The target is an HTH hxlR-type domain-containing protein.

Target sequence: MQRKTFADAECPIARSLERVGEWWSILIMRDALQGLRRFDEFSRSLDIAPNMLTRRLNALVEAGLLERQPYSQRPLRYQYVPTAKGEDFRVVLMAFVAWGNRHYAEEGQSVQLVERTSGRPVRSFMAALADGRTVPLEQCTVQAGPAASEEMRQRLAAMPERSELPAR

Starting minibinder: SNSEEFEALVDEFGDAAMDMMAAIANVFINPTEETEREAEEARAALTEAMSKLTSFVEENGGDDIEDDDEARSLYSGAKQLHALLT

Folding the sequences together gives this model.
């Protein structure tokens, strides 16, 4: 749903939320990226009515985030598998977990982002640059891209530069 | 009507959840005092919307929600999304 000015409608975040911002889409992708595949698995995990789940799964297939695959022929049964585009959504979910745990986990961490093989908690994110360097994500910023409207360019130019980022 | 009020509370929650997701992303890519303040405001609004929805369901009887598959789904989904974003 749109809640902000026209400038926010051009924002890549707002455009991404139009595609996956229906809140069932977020929850289904969370479960699919955790390994759930079958309709009954999603239904049980989400406590969602079957007709609603059907509509949301079909929308995710149409958006190209999930792929419907047969996994049984007798009877014919389907599962839903994240596509390469759908796998890219993992970073969005990881950001939600990491940000919430860093800033608002007053009760301790109920969910942790960990390395799969070691179980060690993730502390921070790094950006991989085109030249092969990695930098802390806190050292990255945004700027107007070649397709930016004049309104977006003015908005980004008015934002302060910060040399002292919150590190903790 | 109770049905109309429930739908309005669900819509309010959905709008607040959308604002929260956008606010988190904005803090993540541009951490300033203003983006942090906007995220704090969005979080408070989301929790308030969840509290209104919870109070409505408790006041109007959880059994009525359990018997309406769509309403049960929306309430359960709201709780799960609130937990994910806060």

Every structure and every change in binding described here comes from a computational model, not from a measurement.

## Step 1: A22S+S73A

Does A22S+S73A favour binding or disfavour it? The prediction is strongly unfavourable.

In the starting binder, Ser73 on helix 3 rests against the target's Ile48 and Met52 and hydrogen-bonds to the backbone of its Ala49. Alanine has no hydroxyl to make that bond. On helix 1, Ala22 grazes the target's Ile13 and Leu17, greasy company for a serine. Either substitution could be costly, but the variant cannot be placed reliably on the target. The starting design remains the parent sequence.

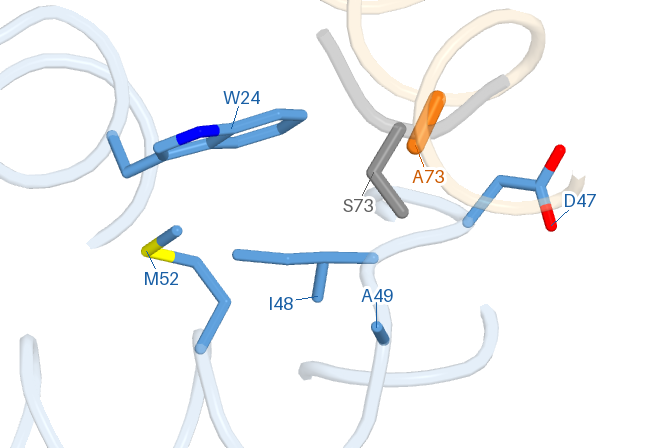
S73A beside target Ile48, Ala49 and Met52, with the old side chain in gray, the new one in orange and target residues in blue. Each close-up shows one of several predicted models, with close polar atoms joined by dashes; the discussion ignores those that don't recur across predictions.

## Step 2: E40I+A78F+L81F

Does E40I+A78F+L81F help or harm binding? It harms predicted binding badly, and is dropped.

The binder's Ala78 and Leu81 both lie against target Trp23, while its Glu40 only brushes target Tyr104. Two phenylalanines may be too much bulk beside one tryptophan, though there is no dependable structure to confirm it.

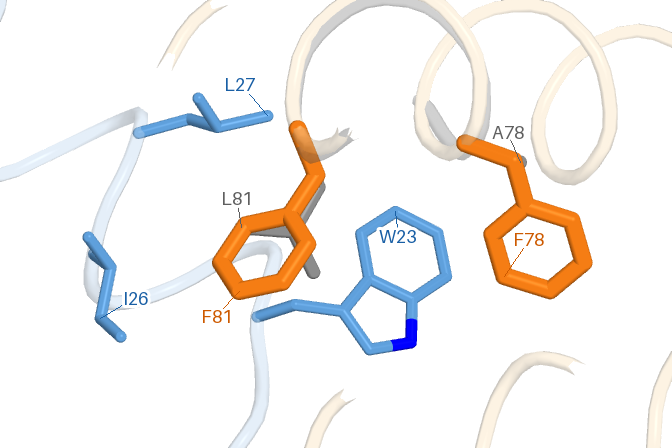
L81F and A78F near target Trp23, Ile26 and Leu27.

## Step 3: F28L+E40L+S76L

Does the F28L+E40L+S76L variant gain or lose affinity? It is predicted to lose a great deal, so the parent sequence stands.

Binder Phe28 sits among the target's Ala95, Trp99, Phe125 and Leu137, a hydrophobic patch that leucine might fill less well. S76L removes a hydrogen bond to the backbone of target Leu46, and E40L alters a marginal contact. The model finds no convincing way for this variant to sit, and the blame cannot be divided.

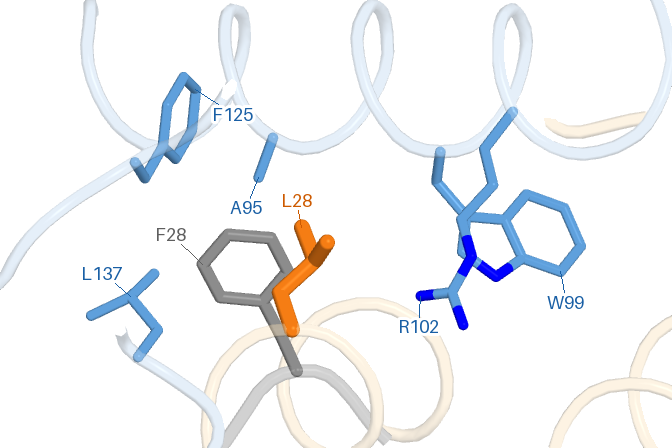
F28L among target Ala95, Trp99, Phe125 and Leu137.

## Step 4: M20R+I24L

Is M20R+I24L favourable for binding or unfavourable? Very unfavourable, the model says, and neither substitution is kept.

Binder Met20 and Ile24, a helical turn apart, both lean on target Trp99, and Ile24 also meets target Phe96. Arginine would bring a charge to this aromatic surface, and leucine branches differently from isoleucine. Both are plausible problems, but the new complex is too uncertain to read.

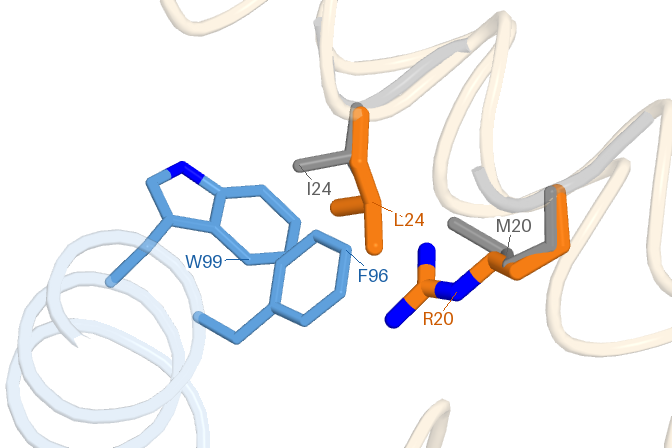
I24L and M20R next to target Phe96 and Trp99.

## Step 5: M21I+A25G+A78S

Is binding helped or harmed by M21I+A25G+A78S? Harmed, in the prediction, so the parent sequence is unchanged.

Binder Ile21 keeps methionine's partners, the target's Leu17, Ile26 and Phe96. However, binder Gly25 now only skims target Ile13, and binder Ser78 only skims target Trp23, which also loses the binder's Val10 and Phe13. Thinner hydrophobic packing is a likely cause, and glycine tends to loosen a helix as well.

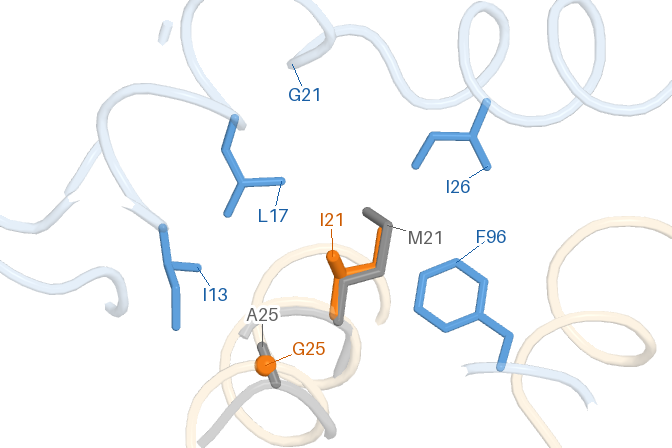
M21I and A25G with target Ile13, Leu17, Ile26 and Phe96.

## Step 6: L74N

Does the L74N variant gain affinity or lose it? It gains predicted affinity and becomes the parent sequence.

Binder Leu74 lies against target Met52, whereas asparagine hydrogen-bonds to target Trp24. Along the same helix, Ser76 gains a hydrogen bond to target Asp47 and Leu81 reaches target Leu27, although some packing on the target's Trp23 and Gly21 goes. A well-placed polar group seems to suit this spot better than a greasy one, perhaps partly by letting helix 3 settle differently.

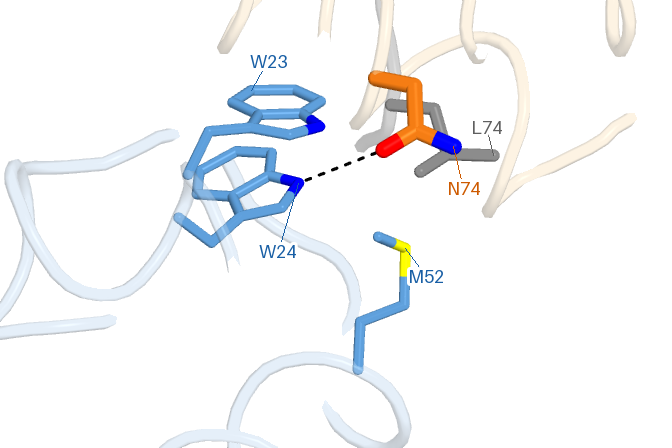
L74N beside target Trp23, Trp24 and Met52.

## Step 7: E40Y

Does E40Y favour binding or work against it? Neither, it seems: the prediction is about the same, and glutamate stays.

In the parent sequence, Glu40 on helix 2 hydrogen-bonds to target Tyr104. Tyrosine in its place makes no lasting contact with the target, which suggests that the bond contributes little.

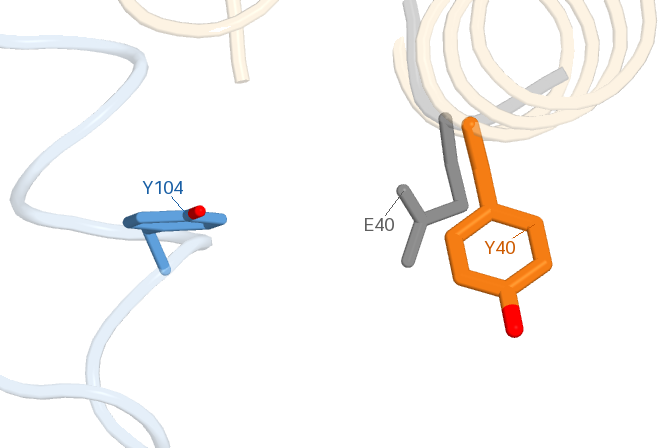
E40Y near target Tyr104.

## Step 8: I29W+A78F

Does I29W+A78F help the binder or harm it? It does severe harm to modelled binding, and is discarded.

Binder Ile29 fits against the target's Ile13 and Val142, while binder Ala78 lightly touches target Trp23. Both substitutions add a large ring, and no trustworthy complex emerges. Crowding is a reasonable guess. A78F also features in step 2, but in neither case is it tested alone.

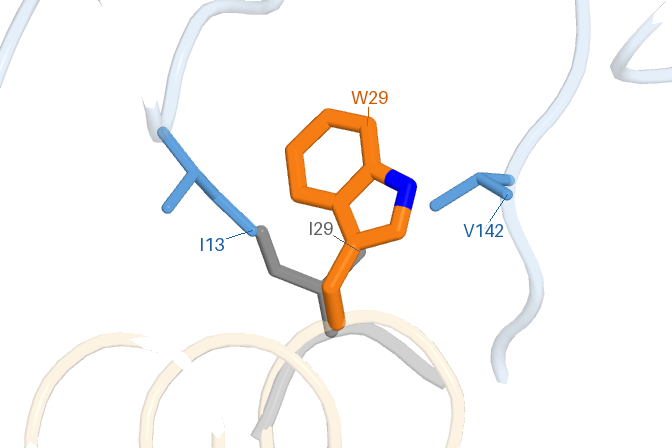
I29W, laid onto the parent sequence's pose, with target Ile13 and Val142.

## Step 9: M21A+L84F

Does affinity rise or fall with M21A+L84F? It is predicted to rise, and both substitutions join L74N in the parent sequence.

Binder Leu84 only just reaches the target's Ile26, Leu27 and Phe96. Phenylalanine settles against target Ile26, Arg30, Leu93 and Val97. Meanwhile, shrinking binder Met21 to alanine gives up target Ile26 but keeps target Phe96. One helix may be making room for a ring from the other, although neither substitution is tested separately.

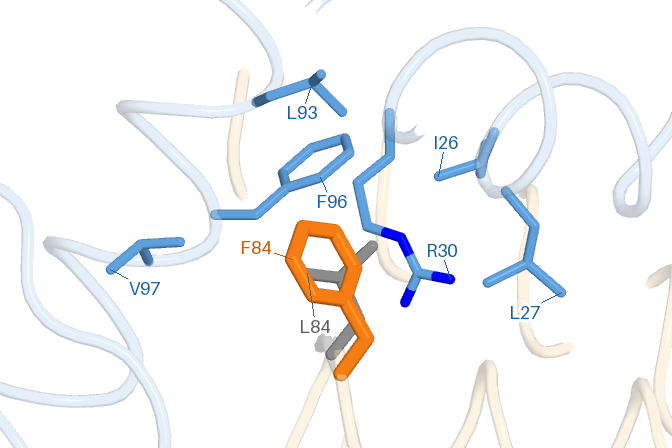
L84F among target Ile26, Arg30, Leu93, Phe96 and Val97.

## Step 10: Q80F

Is binding favoured or disfavoured by Q80F? Heavily disfavoured in the model, so glutamine stays.

Binder Gln80 does two jobs, nestling against the target's Leu27 and Leu46 and hydrogen-bonding to the latter's backbone. Phenylalanine cannot make that bond, and its rigid ring needs more space. The variant has no reliable placement, but the site appears to prefer a slim side chain with a polar tip.

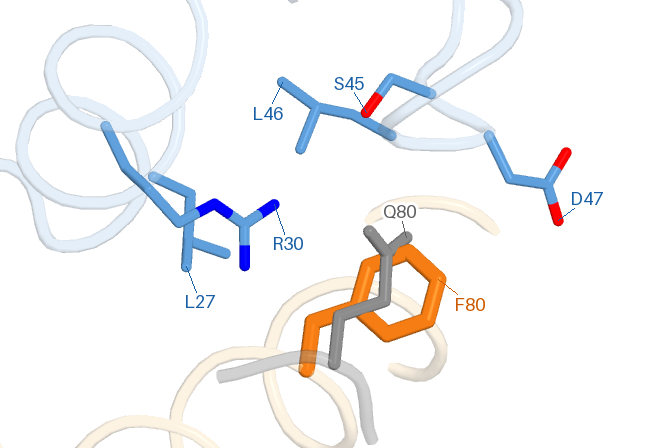
Q80F near target Leu27, Arg30 and Leu46.

## Step 11: I29L+R43M

Does I29L+R43M help or hurt? Neither, really: computed binding hardly moves, and the pair is not adopted.

Binder Leu29 holds on to target Ile13 but lets go of target Val142. Binder Met43 lies against the target's Trp99 and Tyr104, as arginine does, without the salt bridge to target Glu107. That charge pair looks dispensable.

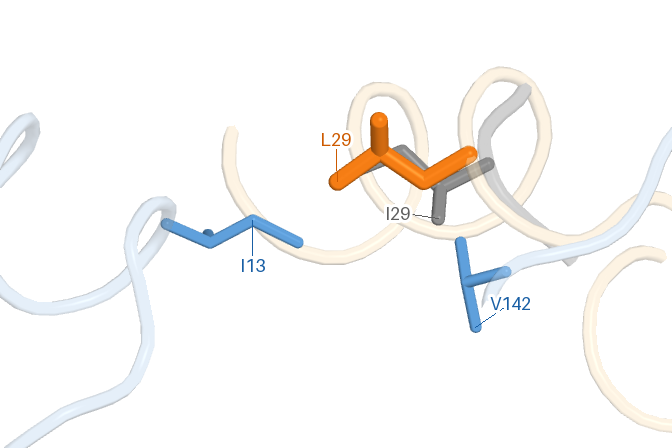
I29L beside target Ile13 and Val142.

## Step 12: E40W+S73Y+L85I

Does the E40W+S73Y+L85I variant gain or lose affinity? Its predicted affinity falls sharply, and it is set aside.

Binder Tyr73 touches the target's Asp47, Ile48 and Ala49 but lacks serine's backbone hydrogen bond, and both it and binder Glu70 lose target Met52. Binder Trp40 keeps only packing on target Tyr104, while binder Ile85 still meets target Phe96. As in step 1, losing the binder's Ser73 is a suspect, though other substitutions cloud the verdict.

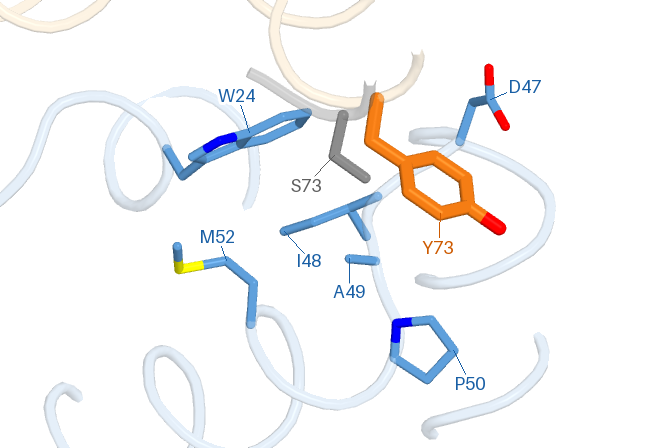
S73Y with target Asp47, Ile48, Ala49 and Met52.

## Step 13: I29L+T54D

Does I29L+T54D favour binding or disfavour it? Apparently neither, as the prediction stays roughly level, and the parent sequence is retained.

Binder position 54 has no persistent target contact as either threonine or aspartate. Binder Leu29 again keeps target Ile13 and loses target Val142, further evidence that this small reshaping is tolerated.

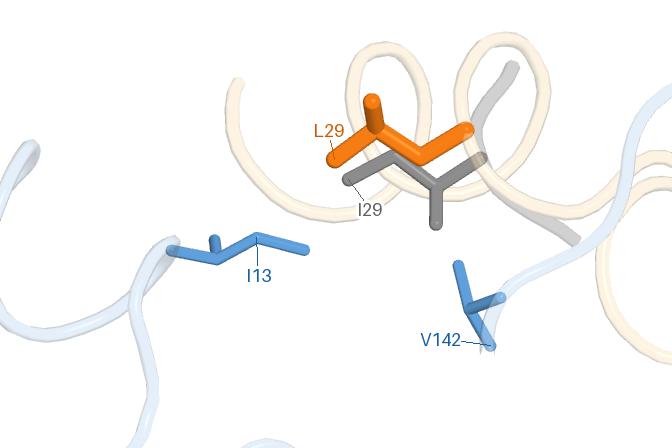
I29L shown with target Ile13 and Val142.

## Step 14: E40D

Is E40D a help or a hindrance? Neither, as far as predicted binding goes, and it is not carried forward.

The binder's shorter aspartate preserves the hydrogen bond to target Tyr104 but no longer reaches target Trp99. Together with step 7, this suggests that little depends on the contacts at this position.

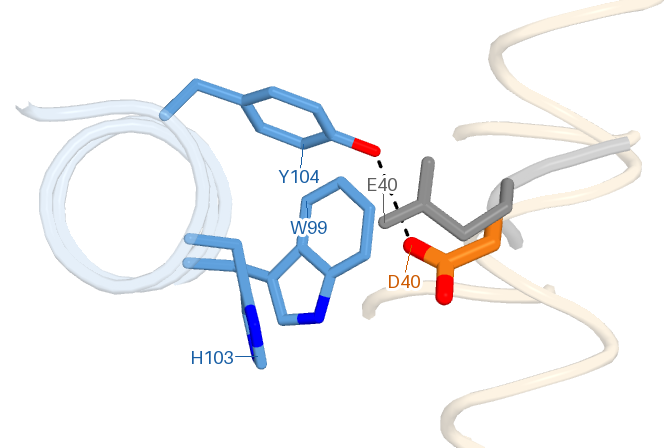
E40D near target Trp99, His103 and Tyr104.

## Step 15: F13W

Is affinity gained or lost with F13W? Lost, according to the model, so phenylalanine stays.

Either ring at binder position 13 rests on target Trp23. Farther away, binder Ile29 loses target Val142 and binder Arg43 loses its salt bridge, but both also disappear in step 11 at no evident cost. The contacts therefore leave this result unexplained.

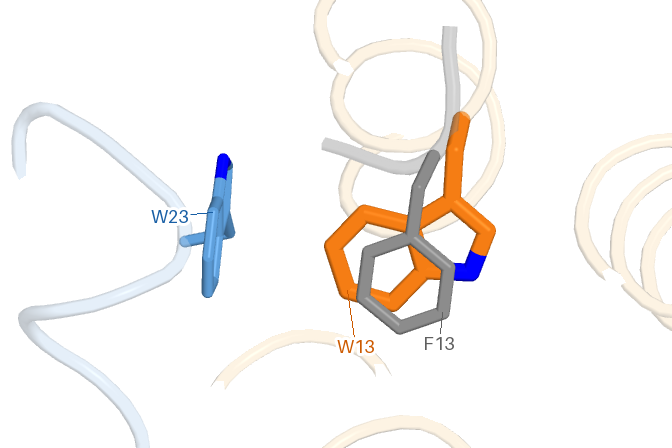
F13W beside target Trp23.

## Step 16: T54N+N74L+F84L

Does T54N+N74L+F84L work for binding or against it? Against it, the model predicts, and the parent sequence holds.

Two of these substitutions restore starting residues. Binder Leu74 regains target Met52 but forfeits the hydrogen bond to target Trp24. Binder Leu84 meets target Phe96 in place of the broad patch that phenylalanine covers. Binder position 54 still makes no stable contact, so the reversions are the likelier cause, in keeping with steps 6 and 9.

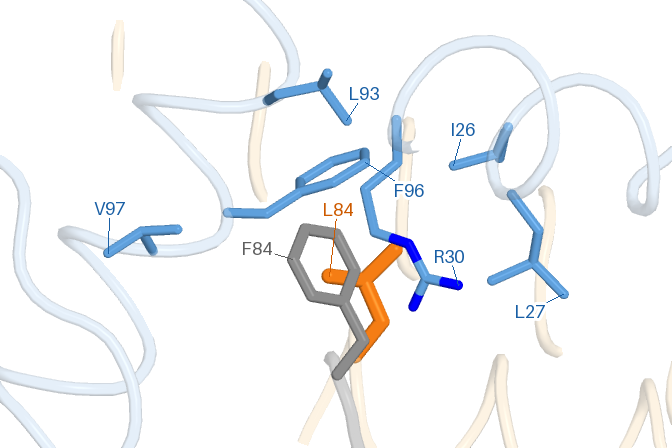
F84L among target Ile26, Arg30, Leu93, Phe96 and Val97.

## Step 17: A25L+R43M+H82F

Does A25L+R43M+H82F help or harm binding? It is predicted to help, and all three substitutions enter the parent sequence.

Binder Ala25 reaches only target Ile13, while leucine extends to the target's Val92 and Phe96 too. Binder Met43 keeps target Tyr104 but loses target Trp99 and the salt bridge, and binder position 82 has no regular target partner before or after. Better filling of the hydrophobic surface by Leu25 is the natural reading, though no variant isolates it.

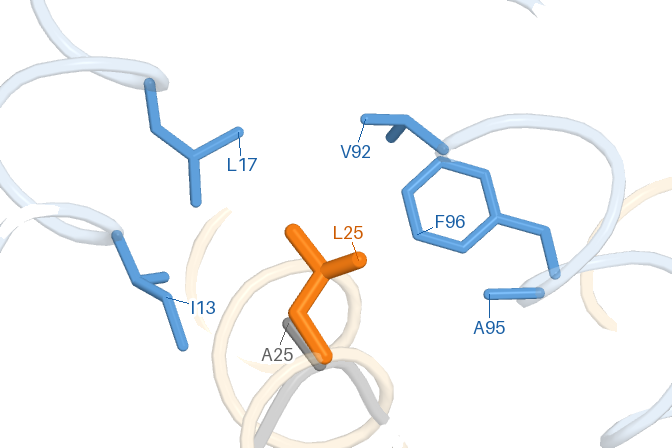
A25L with target Ile13, Val92 and Phe96.

## Step 18: R72H+A78T

Does the R72H+A78T variant gain or lose affinity? It is expected to lose heavily, and is rejected.

Binder Arg72 forms a salt bridge with target Asp47, which a shorter, mostly neutral histidine is unlikely to maintain. Threonine adds a branched, polar side chain where binder Ala78 skims target Trp23. With no credible model of the complex, both explanations remain open.

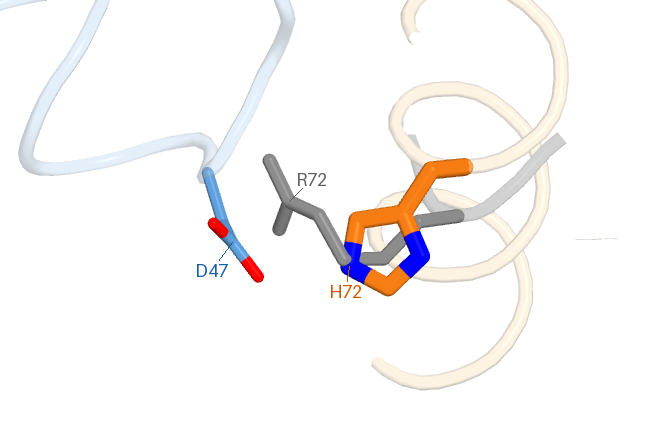
R72H, laid onto the parent sequence's pose, with target Asp47.

## What this target wants from a binder

The best design carries M21A+A25L+R43M+L74N+H82F+L84F. Its predicted binding is far better than the starting design's, and its interface is modelled with confidence.

Final sequence: SNSEEFEALVDEFGDAAMDMAAAILNVFINPTEETEREAEEAMAALTEAMSKLTSFVEENGGDDIEDDDEARSNYSGAKQLFAFLT

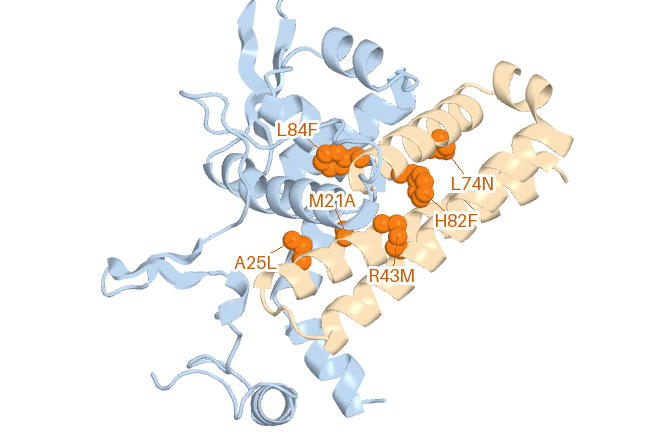
The whole final complex, with the target in pale blue, the binder in pale orange and side chains that differ from the start as orange spheres.

The predictions favour a hydrophobic face on binder helix 1. Its Met20, Ile24, Leu25, Phe28 and Ile29 cover the surface around the target's Ile13, Phe96 and Trp99, and its Phe13 suits target Trp23 better than tryptophan does. A small Ala21 on the binder does well when paired with an aromatic Phe84, which spans the target's Ile26, Leu93 and Val97.

On binder helix 3, they favour well-placed polar groups ahead of the hydrophobic Leu81, Phe84 and Leu85. The clearest cases are Asn74, bonded to target Trp24, and Gln80, bonded to the backbone of target Leu46. The binder's Arg72, Ser73 and Ser76 hold the target's loop from Asp47 to Ala49, although the evidence for them comes only from combined substitutions. Binder helix 2 seems more forgiving at positions 40, 43 and 54.

The predictions argue against trading helix 3's hydrogen bonds for hydrophobic side chains. They also suggest caution with charge or glycine on the contact face of helix 1, and with anything larger than alanine at binder position 78, since every combination containing such a change fares worse.